# Nanobody variants against a glutaredoxin family protein

The target is a glutaredoxin family protein from Pseudomonadota.

Target sequence: MLVLYGRSPCHLCDLMAEELRALGVPFDKVDVDADPALAARYGTRVPVLAERDGIEICHGRMDRARLRARLGLE

Starting nanobody, numbered sequentially along the chain: QVQLQESGGGLEQAGDSLRLSCAASGLKIRYFHMGWFRQAPGKEREFVAYIEGNDGTTYYTNSVKGRFTISRDNAKNTVYLQMNSLKPEDTAVYYCARAKVLTGLRRTESYAYWGQGTQVTVSS

All structures and changes in binding described here are computed predictions, not measurements.

## L27N+L102H

The starting design is the first reference. Its L27, in CDR1, grazes target G72 and L73, while L102, in CDR3, rests against target R21, G24, V25 and P26. The predicted effect is strongly negative, and no reliable complex emerges. Both swaps replace a hydrophobic side chain with a more polar one, perhaps a poor trade on these largely nonpolar patches.

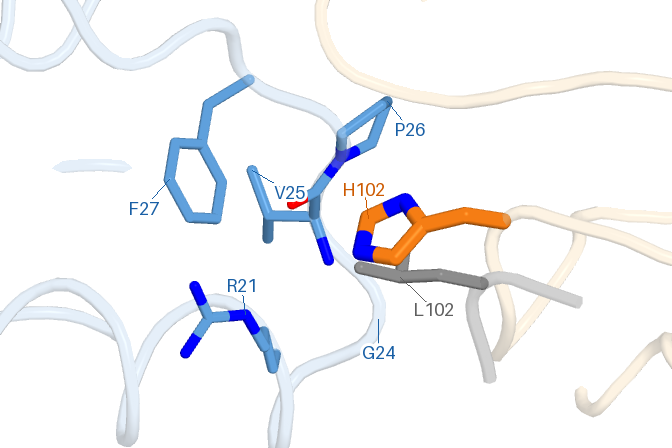
L102H near target R21, G24, V25, P26 and F27, with the old side chain gray, the new one orange and target residues blue. Dashes in these pictures mark polar contacts in a single prediction; the text follows the consensus of the predictions, so the two can differ.

## F32I+T57S

F32 in CDR1 lies against target G24, V25 and L73; T57 in CDR2 has no lasting contact. The calculation favors this variant, which becomes the reference. I32 keeps only L73, but binder L27 now settles against that residue too, and binder K28 gains a backbone hydrogen bond with target G72. Backbone-mediated bonds from binder Q1 to target E74 and binder N54 to target M1 disappear. The smaller residue 32 may let CDR1 sit closer, though T57S could also contribute.

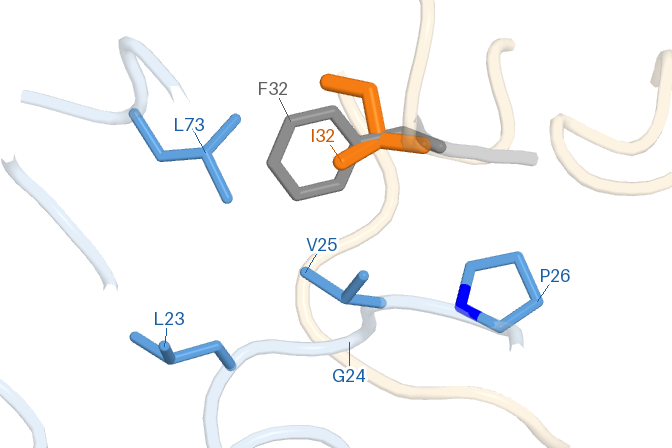
F32I with target L23, G24, V25, P26 and L73.

## N54Y+L102E

N54 in CDR2 contacts target M1 and P26, and binder L102 covers target R21 and G24 through P26. The pair is heavily disfavored by the calculation, leaving the binding mode uncertain. Glutamate brings charge to a mostly nonpolar patch, and tyrosine adds bulk; either could be responsible.

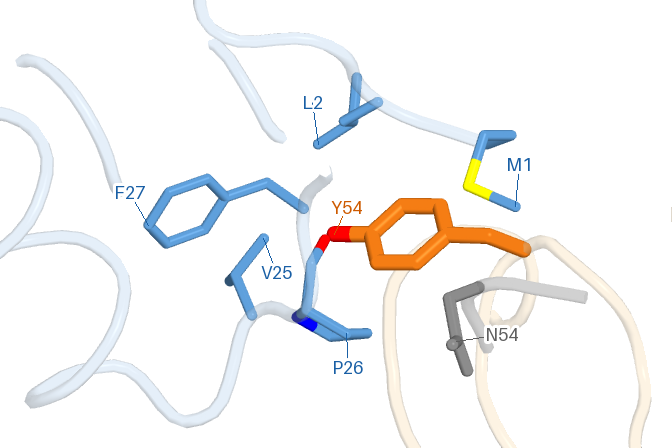
N54Y, overlaid on the reference pose, with target M1, L2, V25, P26 and F27.

## H33Y+N54F

H33 in CDR1 touches target P26, which binder N54 also contacts along with target M1. The predicted effect is sharply negative, with no trustworthy placement of the nanobody. Aromatic rings often stack well on proline, but two enlarged side chains may crowd this one.

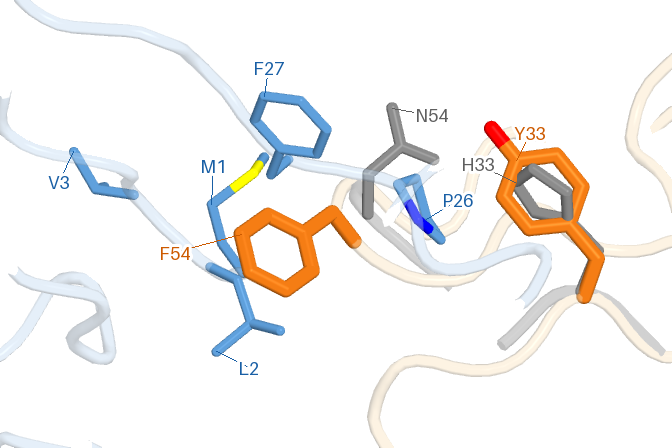
H33Y+N54F, overlaid on the reference pose, with target M1, L2, V3, P26 and F27.

## Y31L+L102P

Y31 in CDR1 nestles against target L2, E51 and L71 and hydrogen-bonds to E51. Binder L102 occupies the patch around target V25. The calculation strongly disfavors the variant and finds no convincing complex. Leucine cannot supply tyrosine's hydrogen bond, and proline may distort CDR3.

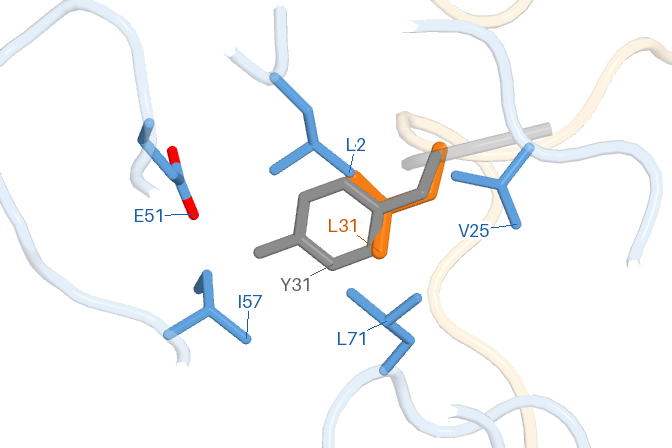
Y31L, overlaid on the reference pose, with target L2, V25, E51, I57 and L71.

## I32F+N54F

Binder I32, which touches target L73, reverts to phenylalanine, and binder N54 is swapped beside target M1 and P26. The predicted effect is large and negative, and the docking is unreliable. The starting design accommodated F32, so suspicion falls more on F54 or the combination.

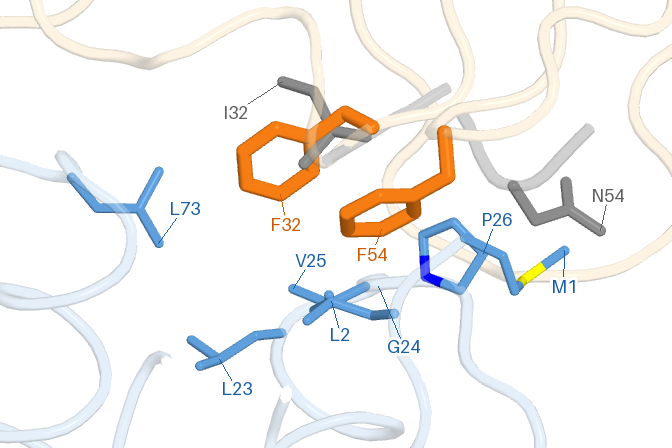
I32F+N54F with target M1, L2, L23 through P26, and L73.

## G53A+V101S

G53 in CDR2 only brushes target P26, as V101 in CDR3 does target G24. Here the predicted effect is positive, and both swaps enter the reference. The contacts remain faint and do not explain the gain. Alanine might steady CDR2, or serine might suit a partly exposed position.

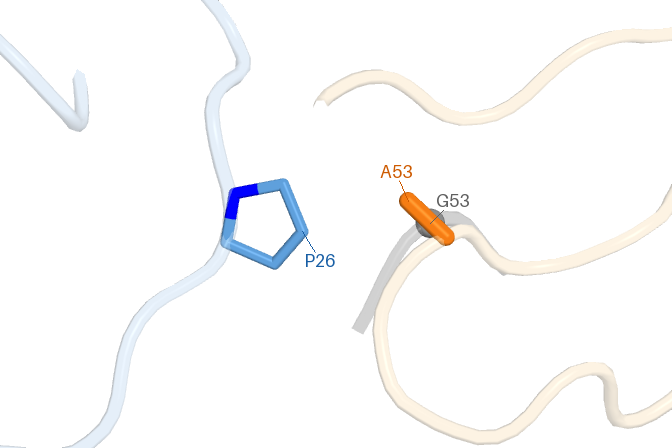
G53A beside target P26.

## E52K+N54F

E52 in CDR2 has no persistent partner, whereas binder N54 meets target M1 and P26. This variant is strongly disfavored by the calculation and has no dependable binding mode. The charge reversal may matter, but F54 keeps accompanying large predicted losses, suggesting limited room for a ring.

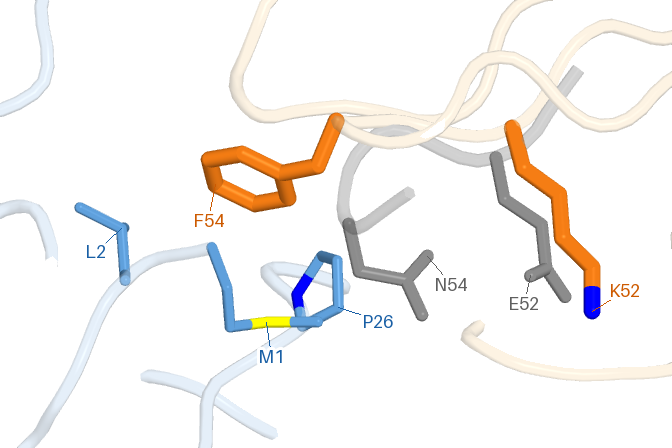
E52K+N54F with target M1, L2 and P26.

## G26K+K28Y

In CDR1, G26 skims target G72 and E74, while K28 lies against G72 and hydrogen-bonds to it, backbone to backbone. The predicted effect is negative. K26 and Y28 preserve these contacts, which leaves the loss unexplained. Giving up glycine's flexibility is one possibility.

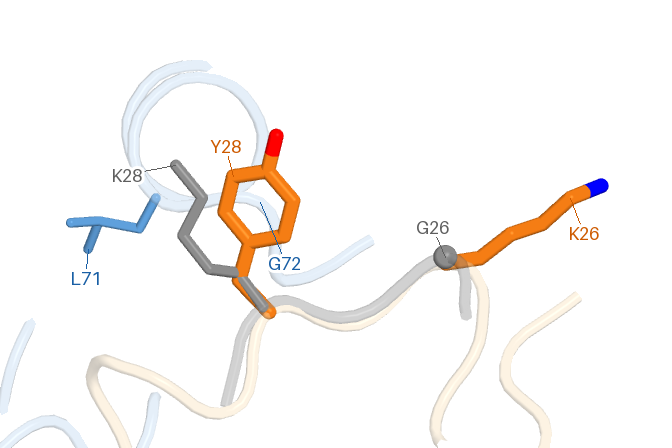
G26K+K28Y with target L71 and G72.

## K28R+L102I

Binder K28 holds target G72, and binder L102 spans target R21, G24, V25 and P26. The calculation disfavors the pair. R28 retains the backbone bond, but I102 no longer reaches R21. Isoleucine branches nearer the backbone than leucine and may fit less well, although R28 could share the cost.

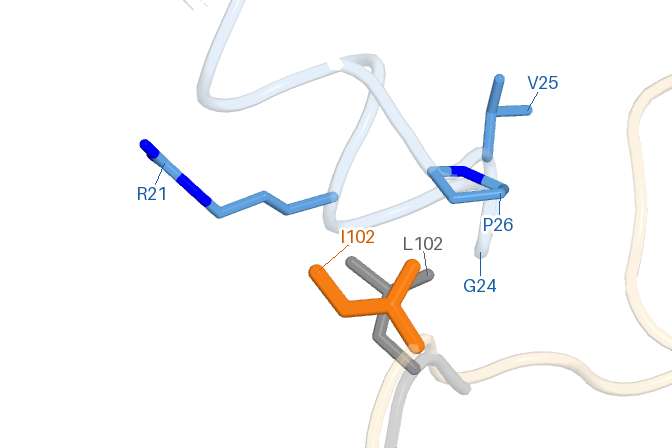
L102I with target R21, G24, V25 and P26.

## L27A+R30M

Binder L27 leans on target L73, and R30 in CDR1 forms a salt bridge with target E51. The predicted effect is strongly negative. A27 still meets L73, but uncharged M30 hardly reaches E51. Binder I32 picks up target V25, while binder V2 leaves target E74, binder Y31 loses its packing against E51, and binder R98 loses a hydrogen bond to the backbone of target L23. The salt bridge and the larger leucine may both help position the loop.

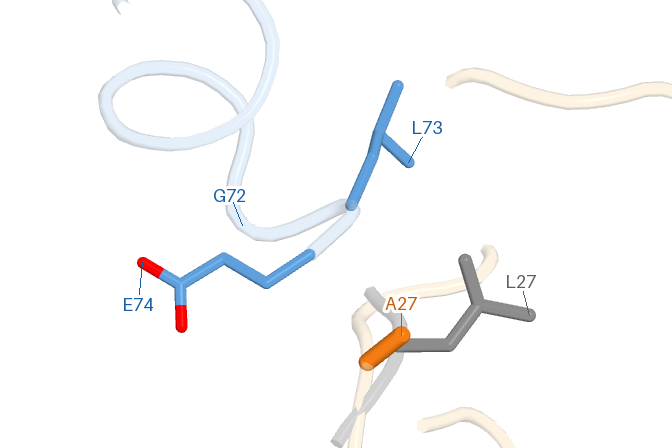
L27A with target G72, L73 and E74.

## L102V

Binder L102, against target R21 and G24 through P26, is now swapped alone. Valine is disfavored by the calculation. Like isoleucine, it keeps G24, V25 and P26 but misses R21; binder V2 also loses target E74. Leucine's shape and reach thus seem to matter beyond hydrophobicity.

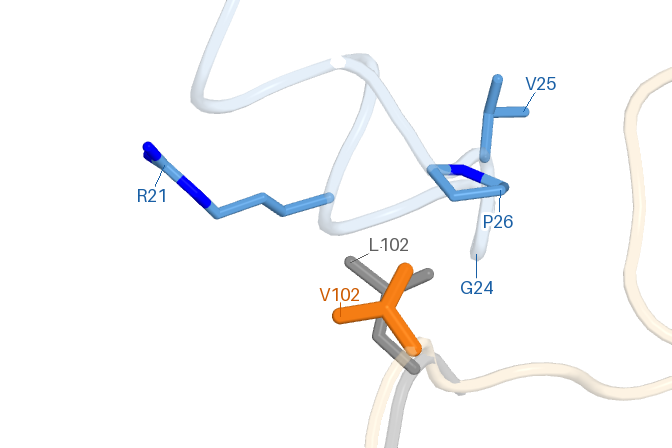
L102V with target R21, G24, V25 and P26.

## Y113A

Y113 in CDR3 hydrogen-bonds to target E74. Trimming it to alanine has a negative predicted effect. A113 makes no lasting contact, so the lost bond is a likely cause, although the ring may also support CDR3.

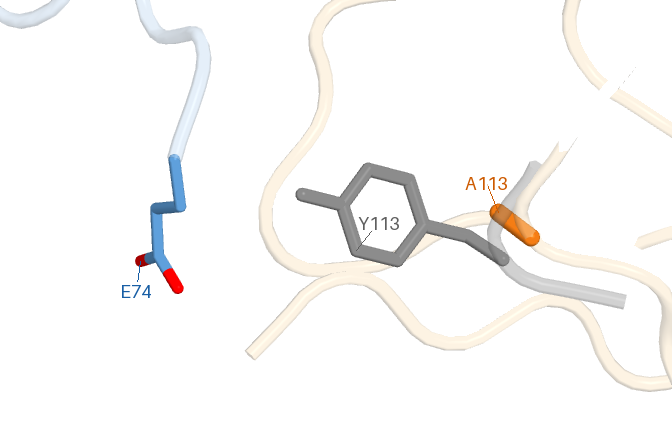
Y113A beside target E74.

## R30K+Y31Q

Binder R30 and Y31 both engage target E51, and Y31 also touches target L2 and L71. The calculation heavily disfavors this variant and cannot place it with confidence. Lysine keeps the charge and glutamine can donate hydrogen bonds, so arginine's geometry, tyrosine's ring or both appear important.

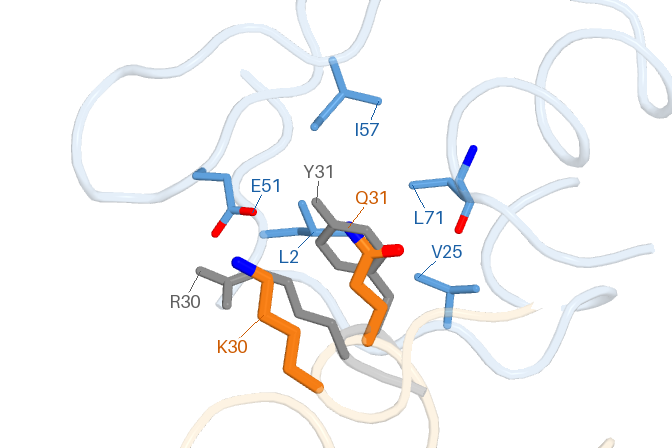
R30K+Y31Q, overlaid on the reference pose, with target L2, V25, E51, I57 and L71.

## Y31M+N54Y

Binder Y31 sits among target L2, E51 and L71, and binder N54 beside target M1 and P26. A large negative effect is predicted, with no credible complex. Methionine lacks the hydroxyl that bonds to E51, and residue 54 again carries a potentially crowding ring.

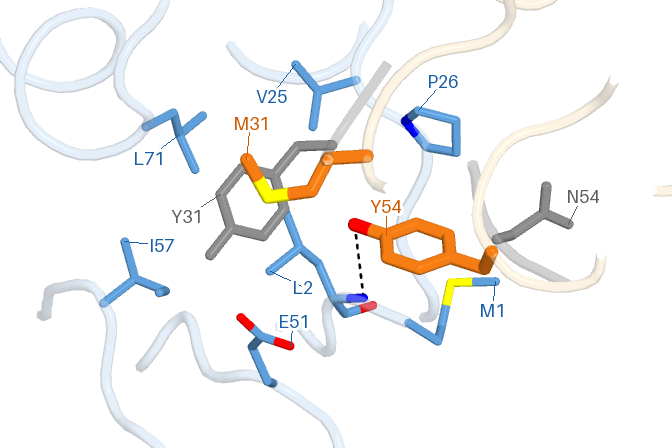
Y31M+N54Y with target M1, L2, V25, P26, E51, I57 and L71.

## Y31L+S101T

Binder Y31 contacts target L2, E51 and L71, while binder S101 just grazes target G24. The variant is strongly disfavored by the calculation, and its placement is uncertain. Since S101T adds only a methyl group at the periphery, losing tyrosine is the likelier cause.

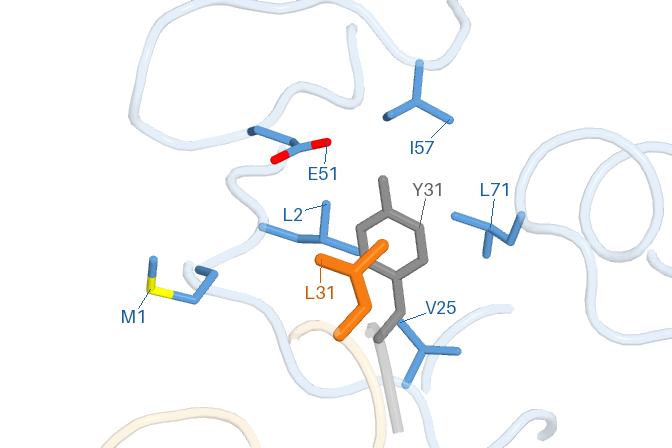
Y31L with target M1, L2, V25, E51, I57 and L71.

## K100M

K100 in CDR3 makes only glancing contact with target A22, L23 and G24. The predicted effect is positive, and this variant becomes the reference. M100 touches the same residues just as lightly, while binder A53 closes onto target P26 and binder V2 leaves target E74. Removing a charge beside an uncharged stretch may help, but the contacts offer no clear explanation.

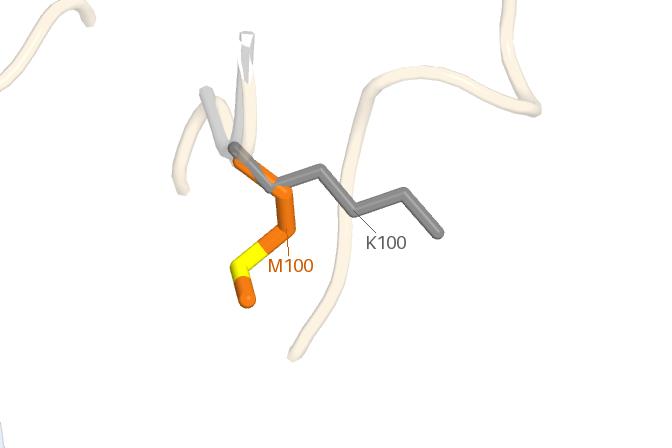
K100M, with no target residue close enough to be drawn.

## H33L+S101A

Binder H33 rests on target P26, and binder S101 skims target G24. The predicted effect is strongly negative. L33 loses steady contact and A101 stays marginal; a new hydrogen bond from binder N54 to the backbone of target M1 does not compensate. Histidine's compact ring may suit the proline, though S101A could contribute.

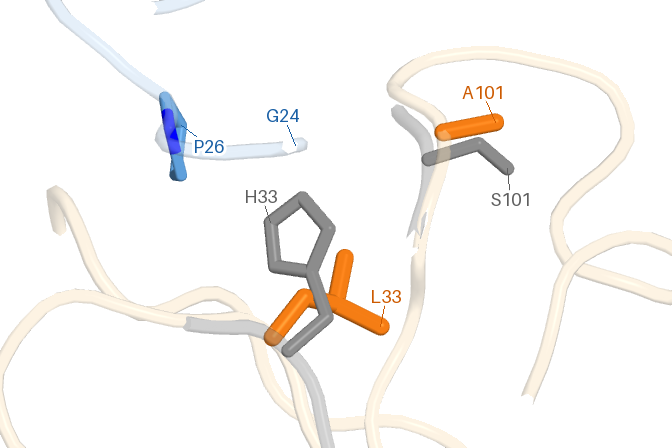
H33L+S101A with target G24 and P26.

## The final design

The best design carries F32I+G53A+T57S+K100M+V101S. The calculation strongly favors it over the start, with moderate confidence in its interface.

Final sequence: QVQLQESGGGLEQAGDSLRLSCAASGLKIRYIHMGWFRQAPGKEREFVAYIEANDGSTYYTNSVKGRFTISRDNAKNTVYLQMNSLKPEDTAVYYCARAMSLTGLRRTESYAYWGQGTQVTVSS

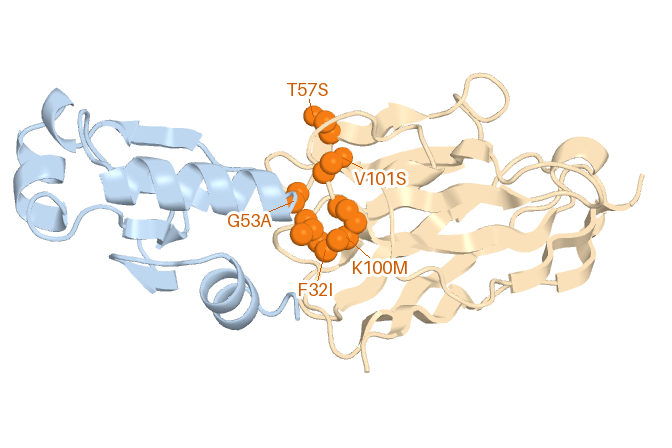
The whole final complex, with the target pale blue, the binder pale orange and side chains that differ from the start as orange spheres.

## What this target wants from a binder

The predictions favor a CDR1 that meets target E51 with both R30's charge and Y31's hydroxyl, while the Y31 ring covers target L2 and L71. Hydrophobic binder L27 and I32 flank target L73, and the backbone of binder K28 bonds to target G72.

Around target P26, they favor compact binder side chains: H33, A53 and N54. In CDR3, L102 reaches from target P26 to R21, and R98 bonds to the backbone of target L23. Methionine is preferred to lysine at binder position 100, and tyrosine to alanine at 113, although the Y113 bond is not among the final modelled contacts.

The predictions argue against replacing binder R30, Y31, H33 or L102, and against an aromatic ring at binder position 54. Of these, only L102 was swapped alone, so the other warnings rest on paired swaps.